Editing a nanobody against a cyclic nucleotide-binding domain-containing protein

The surface this nanobody covers lies near the amino end of the target sequence, which comes from a cyclic nucleotide-binding domain-containing protein of Acanthopleuribacteraceae. Two helices present a patch of isoleucine, leucine and alanine side chains, bordered by an arginine and a more polar connecting loop. All structures and binding effects described here are computed, not measured, and may be mistaken.

Target sequence: MNTMAQIEIILFLREVKLFQYCSASEILGIAGIAHERVFPADQTIYLPGDPTEFLFCVVEGHIQLEQPDEHGNSESKVLGPHEAFGHREILSGRLRRGTAIAQTETRVLTIDSEDFFDLMANNIEIVKALFRKMLSPT

Starting binder: QVQLQESGGGLVQPGGSLRLSCAASGSISDVDMMGWYRQAPGKQREPVAISLINGRTFYAEPVKGRFTISRDNAQNKVYLQMNSLKPEDTAVYYCWLQEEYVLDASWGQGTQVTVSS

Predicted structure:
Amino acid sequence: MNTMAQIEIILFLREVKLFQYCSASEILGIAGIAHERVFPADQTIYLPGDPTEFLFCVVEGHIQLEQPDEHGNSESKVLGPHEAFGHREILSGRLRRGTAIAQTETRVLTIDSEDFFDLMANNIEIVKALFRKMLSPT
Amino acid sequence: QVQLQESGGGLVQPGGSLRLSCAASGSISDVDMMGWYRQAPGKQREPVAISLINGRTFYAEPVKGRFTISRDNAQNKVYLQMNSLKPEDTAVYYCWLQEEYVLDASWGQGTQVTVSS
């Protein structure tokens, strides 16, 4: 069920940290492939070894994320509004490294991996914006 | 540093019209988006309309067909023409501007619009 108007999706995506270096034009492209989804509390979104079909941006609610950190140690964190997850495995071409569970009833925007790659293939500026974000100290 | 100055607010009867203006000044890099938010008493600030640098515009559902955003890119001004005003449009209206590659948006101080019979 989609309850966000286009203006709301655009302005929400502008606040997602993963996309902070994207221009308005690039945000429009991302908004055009984003779909709302609601997970009930305690629903497992993915487990280690699952295929990487989507990345997610939290609109409302909280996600419990357990995955290895940069040193291979298990890390547990809670993601809230404007935080993205599931994108690193898509970008690296790997299976899921960890577990994502809706801690509360959680509304997200989903972005299909193939749609995301198609978007990037047609607009190098999105790729450059993502590199700038992911290679920056913060 | 960008400074935003709104004007054009006031008291108007239902069905009336107002035109809001906003001028941006200061050290402005390339503007990516400009627009308007509003905050009614007891409610959270909500978007009303945005205008992107490429000329595309987007409106919140309650104002579609009644409000028109326009901008003057050369002077970094944005306007909001508000027609067919309703009591539920009563709010403080904030001008808003996002510069390309600048993380924080700039906000005006707000201008009061009151729609009352």
């Amino acid at each position: 069920m989609n309850t966000m108007a286009q203006i709301e999706i655009i302005l929400f995506l502008r606040e997602v940290k993963l996309f902070q270096y994207c221009s308005a034009s690039e945000i429009l492209g991302i908004a055009g492939i984003a779909h709302e989804r609601v997970f009930p509390a305690d629903q497992t979104i993915y487990l280690p070894g699952d295929p990487t079909e989507f990345l997610f941006c939290v609109v409302e609610g909280h996600i419990q994320l357990e995955q290895p950190d940069e040193h291979g140690n298990s890390e547990s964190k809670v993601l809230g509004p404007h935080e993205a997850f599931g994108h690193r495995e898509i970008l690296s071409g790997r299976l899921r490294r960890g577990t994502a569970i809706a801690q509360t009833e959680t509304r997200v925007l989903t972005i299909d991996s193939e749609d995301f790659f198609d978007l990037m293939a047609n607009n190098i500026e999105i790729v450059k914006a993502l590199f700038r974000k992911m290679l920056s100290p913060t | 540093q960008v400074q935003l100055q709104e004007s054009g607010g006031g008291l108007v009867q239902p069905g009336g019209s107002l035109r809001l203006s906003c001028a941006a000044s200061g050290s402005i890099s390339d503007v990516d988006m400009m627009g308007w938010y509003r905050q009614a008493p007891g409610k959270q600030r909500e978007p009303v309309a945005i205008s992107l640098i490429n000329g595309r515009t987007f409106y919140a559902e309650p104002v579609k067909g009644r409000f028109t955003i326009s901008r003057d890119n050369a002077q970094n001004k944005v306007y909001l023409q508000m027609n067919s005003l309703k009591p539920e449009d009563t709010a403080v209206y904030y001008c808003w501007l996002q510069e390309e590659y600048v993380l924080d948006a700039s906000w005006g101080q707000g201008t009061q619009v009151t729609v009352s019979s």

Residues are numbered sequentially along each chain, not by an antibody convention. At the start, binder residues Tyr37, Pro47, Ile50 and Trp96 gather around target Leu11, while the binder's CDR1 and CDR2 loops cover target Ala24 and Leu28. Each candidate is made by editing the running best, initially the starting binder, and is compared with it.

The first candidate changes glutamate 100 to threonine in CDR3, where the glutamate only grazes target Ser23. It ranks far better and becomes the running best. Thr100 makes no consistent contact with the target, so the benefit probably comes from removing a poorly placed negative charge.

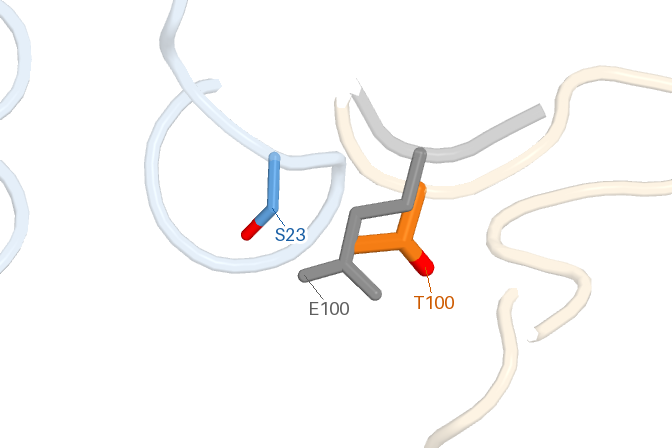
Glutamate 100 to threonine beside target Ser23, with the old side chain gray, the new one orange and the target blue. Only one of the repeated predictions is pictured each time, with dashes for its possible hydrogen bonds; some don't hold up in repeat predictions, and the text doesn't count them.

Phenylalanine 58 to threonine replaces a CDR2 ring that rests against target Gln6, Ile7, Ile10 and Leu28. Predicted binding is greatly reduced, and the edit is dropped. The binder can no longer be placed reliably on the target. A small, polar side chain presumably cannot bridge the two helices as the ring does.

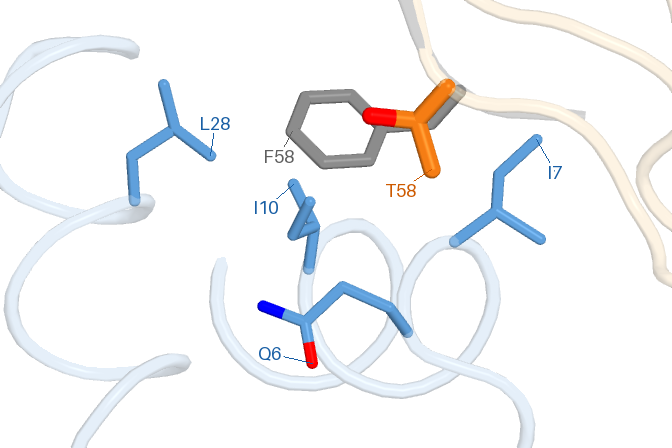
Phenylalanine 58 to threonine, with target Gln6, Ile7, Ile10 and Leu28.

The neighboring CDR2 edit, tyrosine 59 to methionine, concerns a residue in only marginal contact with target Ile7. This candidate is far inferior by the score, so Tyr59 stays. Methionine brushes the same residue, but the binder shifts on the target. The local contacts do not explain the loss; the tyrosine may support the binder's own structure.

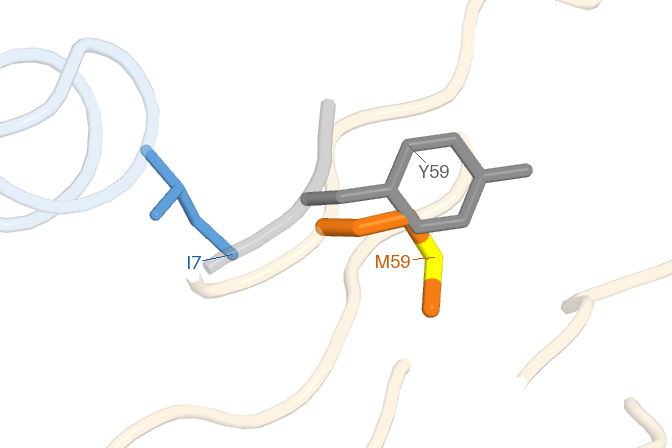
Tyrosine 59 to methionine near target Ile7.

Next, isoleucine 50 to phenylalanine is paired with tyrosine 101 to lysine. Ile50 in CDR2 lies against target Ile7 and Leu11, while Tyr101 in CDR3 skims target Tyr21, Ser23 and Glu125. The pair ranks far worse and is discarded. No dependable arrangement of the complex emerges. Crowding by the ring or an unwelcome positive charge could be responsible, and this candidate cannot separate them.

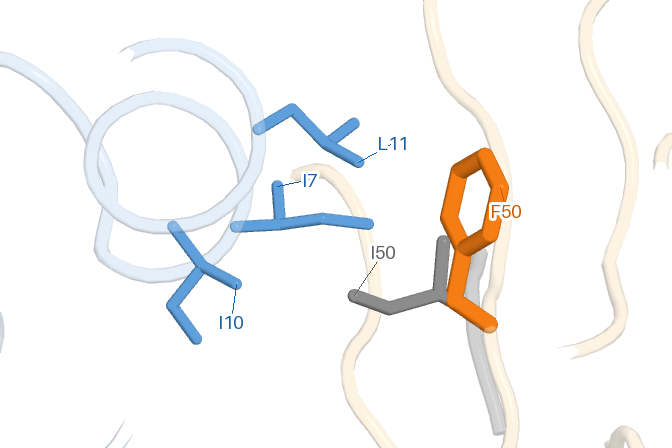
Isoleucine 50 to phenylalanine, with target Ile7, Ile10 and Leu11.

Phenylalanine 58 to tyrosine adds a hydroxyl to the ring lying on target Gln6, Ile7, Ile10 and Leu28. The candidate is predicted to bind more weakly and is not kept. Tyrosine meets the same residues, which suggests that the cost lies in bringing a polar group out of water into mostly nonpolar surroundings.

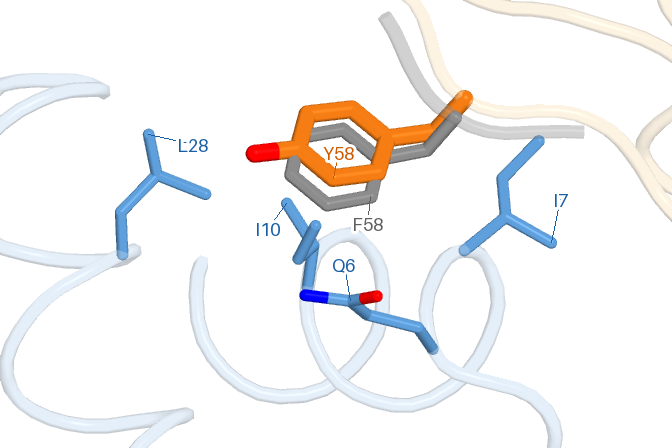
Phenylalanine 58 to tyrosine against target Gln6, Ile7, Ile10 and Leu28.

Phenylalanine 58 to tryptophan puts a larger ring system among those same target residues. It ranks far worse, leaving phenylalanine in place. The binder's position becomes uncertain, plausibly because the space between the partners suits a single ring and cannot take a fused pair.

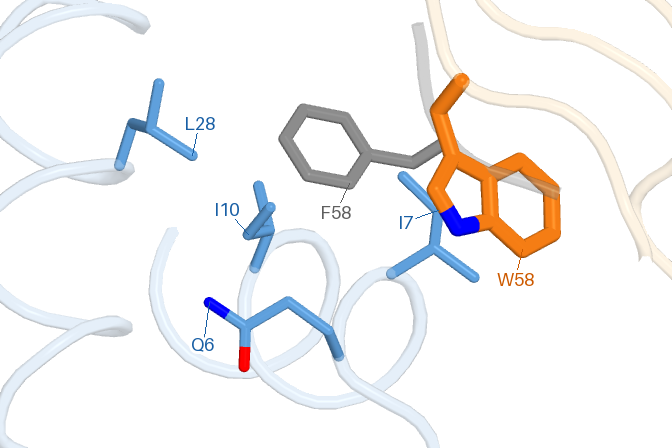
Phenylalanine 58 to tryptophan among target Gln6, Ile7, Ile10 and Leu28.

Arginine 56 to lysine exchanges one positive side chain for another at a CDR2 position that leans on target Leu28. Predicted binding is essentially unchanged, and the running best keeps its arginine. Lysine preserves the contact, so arginine's guanidinium group appears to offer nothing special here.

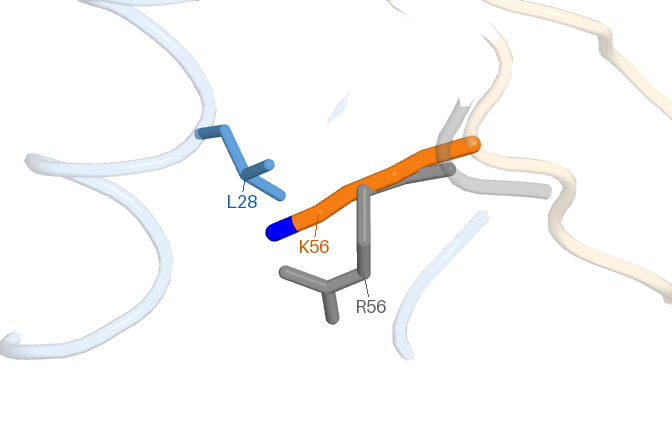
Arginine 56 to lysine beside target Leu28.

Arginine 56 to asparagine both shortens and neutralizes the side chain next to target Leu28. The candidate ranks about the same and is not adopted. Asn56 scarcely reaches the leucine. Elsewhere, binder Asp32 gains a salt bridge to target Arg14, and binder Met33 settles against that arginine. Either the contact at position 56 matters little or these gains offset its weakening.

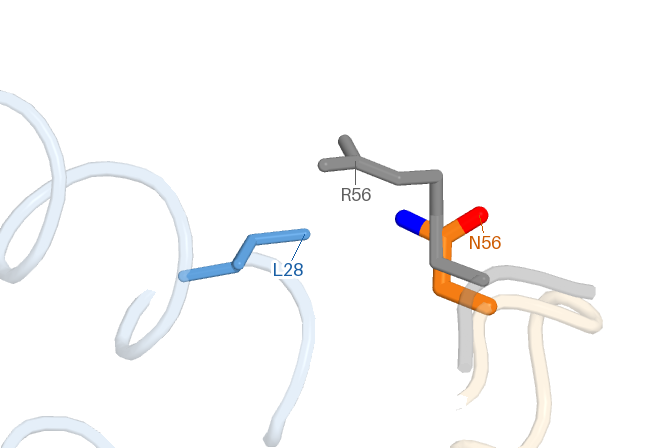
Arginine 56 to asparagine beside target Leu28.

Leucine 52 to phenylalanine enlarges a CDR2 side chain that sits on target Ala24 and Leu28. The result is far inferior by the score, and Leu52 remains. The modelled partners find no reliable fit. Leucine probably already fills the room beside this helix, so a wider, rigid ring would hold the surfaces apart.

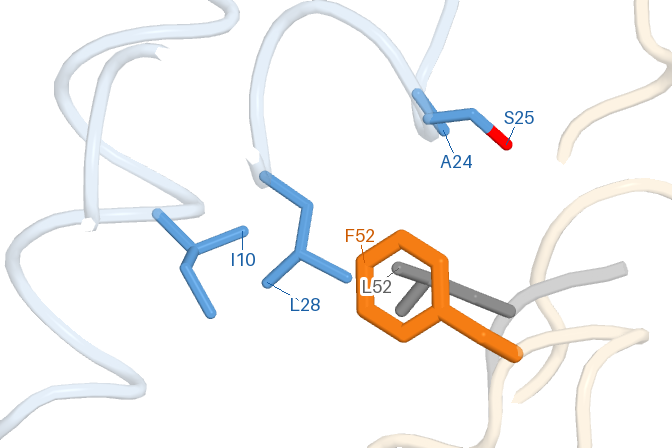
Leucine 52 to phenylalanine, with target Ile10, Ala24, Ser25 and Leu28.

In CDR1, methionine 33 to alanine trims a side chain that, in the running best, contacts target Ala24. The candidate is predicted to bind far more weakly, and Met33 is retained. No reliable binding position is found. Alanine's methyl group probably leaves empty a space that the long, flexible methionine fills.

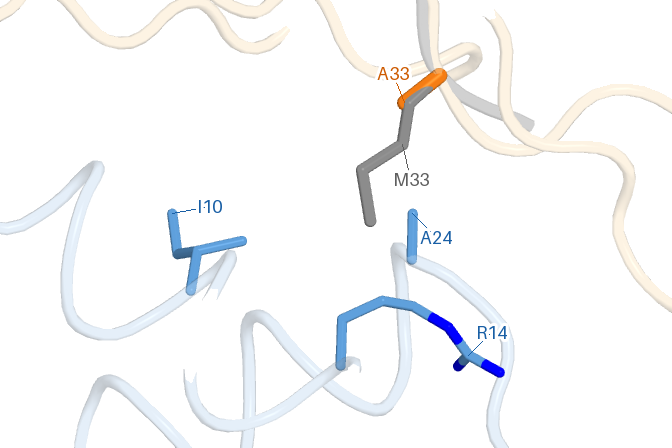
Methionine 33 to alanine, laid onto the earlier design's pose, with target Ile10, Arg14 and Ala24.

Tyrosine 101 to glycine removes the CDR3 side chain that lightly touches target Tyr21, Ser23 and Glu125. This candidate is superior by the score and becomes the running best, carrying Thr100 with it. The backbone of Gly101 hydrogen-bonds to target Gln20, and target Arg14 gains a salt bridge from binder Asp32 and contact with binder Met33. Glycine allows backbone angles that other residues disfavor, which may let the loop settle more closely.

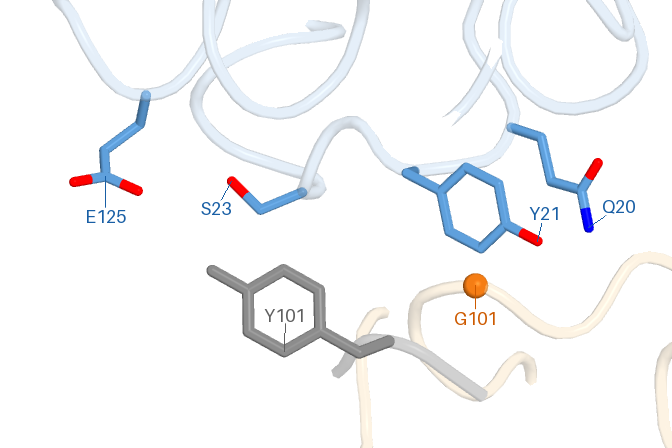
Tyrosine 101 to glycine, with target Gln20, Tyr21, Ser23 and Glu125.

Two CDR3 edits now come together, tryptophan 96 to valine and glutamine 98 to methionine. The tryptophan covers target Leu11, and the glutamine lies along target Arg14. Predicted binding is sharply reduced, and neither edit is kept. Where the binder sits is no longer clear. Losing a broad ring over the leucine could be costly, as could losing a polar amide beside the arginine, but neither edit is tested alone.

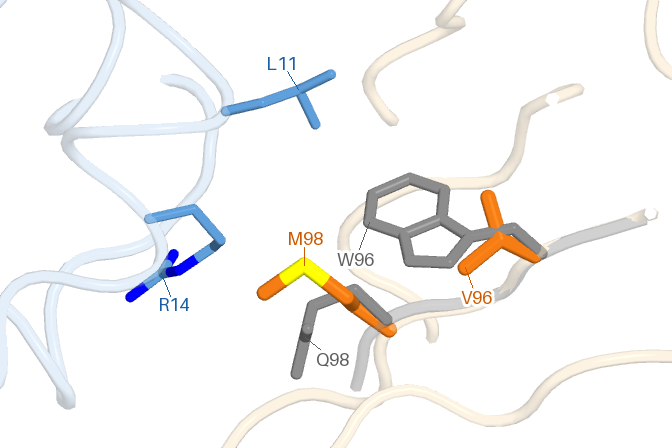
Tryptophan 96 to valine and glutamine 98 to methionine, laid onto the earlier design's pose, with target Leu11 and Arg14.

Another candidate combines isoleucine 50 to phenylalanine with arginine 56 to lysine. The isoleucine meets target Ile7 and Leu11, and the arginine meets target Leu28. It ranks far worse, so the running best stands. Phe50 keeps the old contacts and adds target Ile10, while Lys56 still rests on Leu28. Because the lysine edit alone made little difference earlier, the ring is the likelier cause. A side chain can touch more of the target and still fit the space less well.

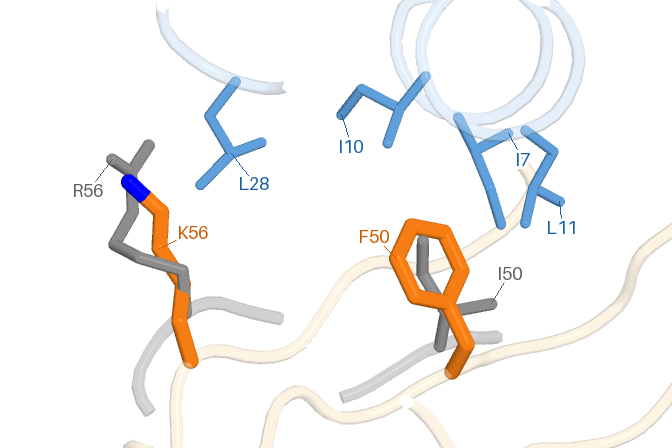
Isoleucine 50 to phenylalanine and arginine 56 to lysine, with target Ile7, Ile10, Leu11 and Leu28.

Glutamine 98 to aspartate puts a shorter, negatively charged side chain at the CDR3 position that contacts target Arg14. The candidate is predicted to bind much more weakly and is set aside. Asp98 forms no lasting contact with the target, despite the opposite charges. The binder shifts, and target Gln20 loses both its hydrogen bond with binder Gly101 and its contact with binder Leu103. Aspartate may be too short to pair with the arginine, leaving an unmatched charge at the interface.

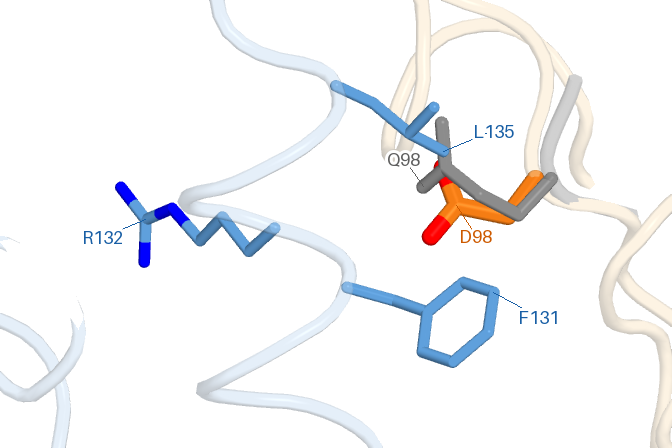
Glutamine 98 to aspartate, with the old binder laid onto the new pose and target Phe131, Arg132 and Leu135 drawn.

Phenylalanine 58 to valine substitutes a small, branched hydrocarbon for the ring on target Gln6, Ile7, Ile10 and Leu28. By the score it is far inferior, and Phe58 stays. Valine keeps the contacts on the first helix but falls short of Leu28 on the second. Being nonpolar is apparently not enough here without the reach to span both.

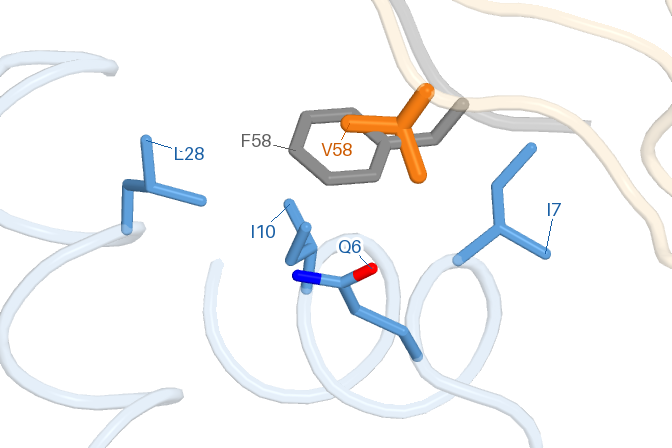
Phenylalanine 58 to valine, with target Gln6, Ile7, Ile10 and Leu28.

Aspartate 32 to lysine reverses a charge in CDR1. The aspartate forms a salt bridge with target Arg14, lies against target Ser23 and Ala24, and hydrogen-bonds to the Ala24 backbone. Predicted binding is greatly reduced, and the edit is rejected. The complex cannot be modelled with confidence. Lysine would be expected to repel the arginine, and its amino group cannot replace a carboxylate as a hydrogen-bond acceptor.

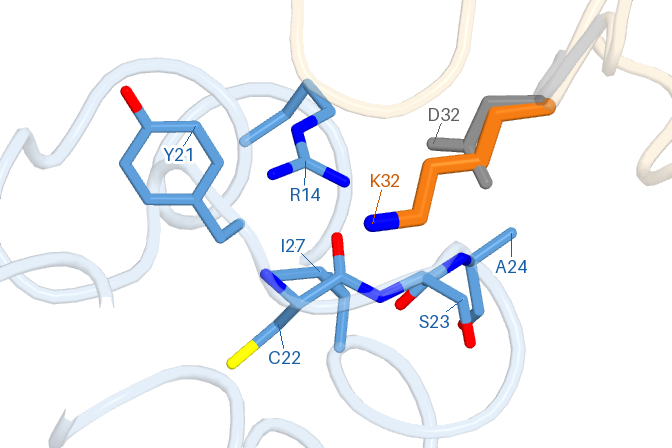
Aspartate 32 to lysine, laid onto the earlier design's pose, with target Arg14, Tyr21, Cys22, Ser23, Ala24 and Ile27.

Threonine 100 to aspartate changes a CDR3 residue that now brushes target Tyr21 and Cys22. The candidate ranks far worse, and threonine is kept. Asp100 only grazes target Ser23. Binder Gln98 gains a hydrogen bond to target Arg14, but binder Asp32 loses its salt bridge to that arginine, and binder Gly101 loses its hydrogen bond to target Gln20. Together with the original glutamate, this suggests that a negative charge suits position 100 poorly at either side-chain length.

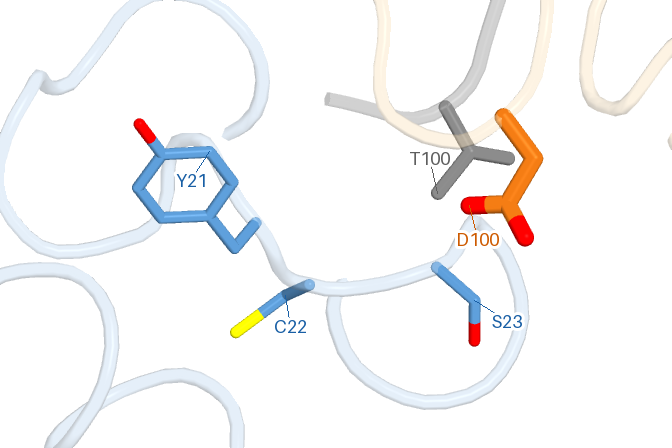
Threonine 100 to aspartate, with target Tyr21, Cys22 and Ser23.

Arginine 56 to asparagine is then combined with threonine 100 to leucine. The arginine leans on target Leu28, and the threonine is in faint contact with target Tyr21 and Cys22. The candidate is predicted to bind more tightly and becomes the running best. Asn56 hardly touches Leu28, Leu100 settles against target Ser23, and binder Met33 gains contact with target Ile27. The leucine probably helps by giving an uncharged side chain enough reach to meet the target loop. Asparagine alone made little difference, but that was before Gly101 was present, so it may still contribute.

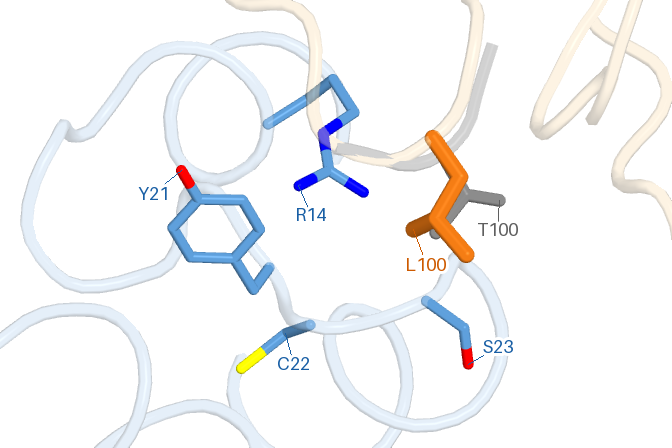
Threonine 100 to leucine, with target Arg14, Tyr21, Cys22 and Ser23.

This candidate is the best overall. It differs from the start by arginine 56 to asparagine, glutamate 100 to leucine and tyrosine 101 to glycine. It ranks far better than the starting binder, and its interface is predicted with confidence.

Final binder: QVQLQESGGGLVQPGGSLRLSCAASGSISDVDMMGWYRQAPGKQREPVAISLINGNTFYAEPVKGRFTISRDNAQNKVYLQMNSLKPEDTAVYYCWLQELGVLDASWGQGTQVTVSS

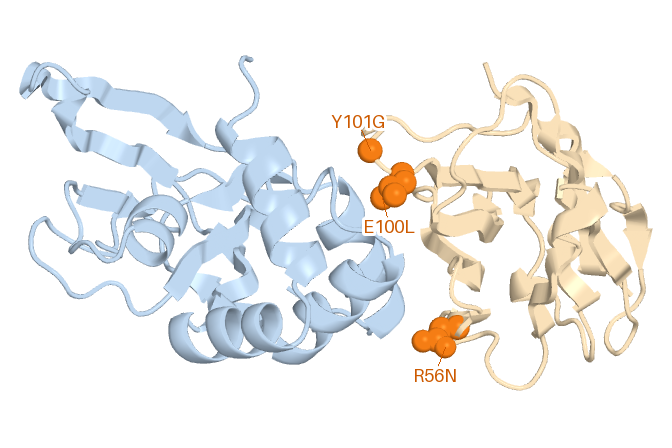
The whole final complex, with the target pale blue, the binder pale orange and the side chains that differ from the start as orange spheres.

Against this target, the predictions favor a closely fitted nonpolar core. Binder Phe58 spans the two helices, and the smaller, larger and more polar replacements tried all rank worse. Binder Ile50 and Leu52 cover target Ile7, Ile10, Leu11, Ala24 and Leu28, and appear better left aliphatic than enlarged to phenylalanine. Binder Met33 seems to need its length. Binder Trp96 and the framework residues Tyr37 and Pro47 complete the cover over target Leu11, although none is tested alone.

Around that core, the predictions favor specific polar contacts: an aspartate at binder position 32 for target Arg14 and the Ala24 backbone, a neutral glutamine at 98 beside the same arginine, and a glycine at 101 whose backbone can reach target Gln20. Position 100 does best uncharged, with leucine in the top design, while position 56 tolerates arginine, lysine or asparagine. The changes to avoid, by these predictions, are a positive charge at 32, a negative charge at 98 or 100, and added or lost bulk in the core.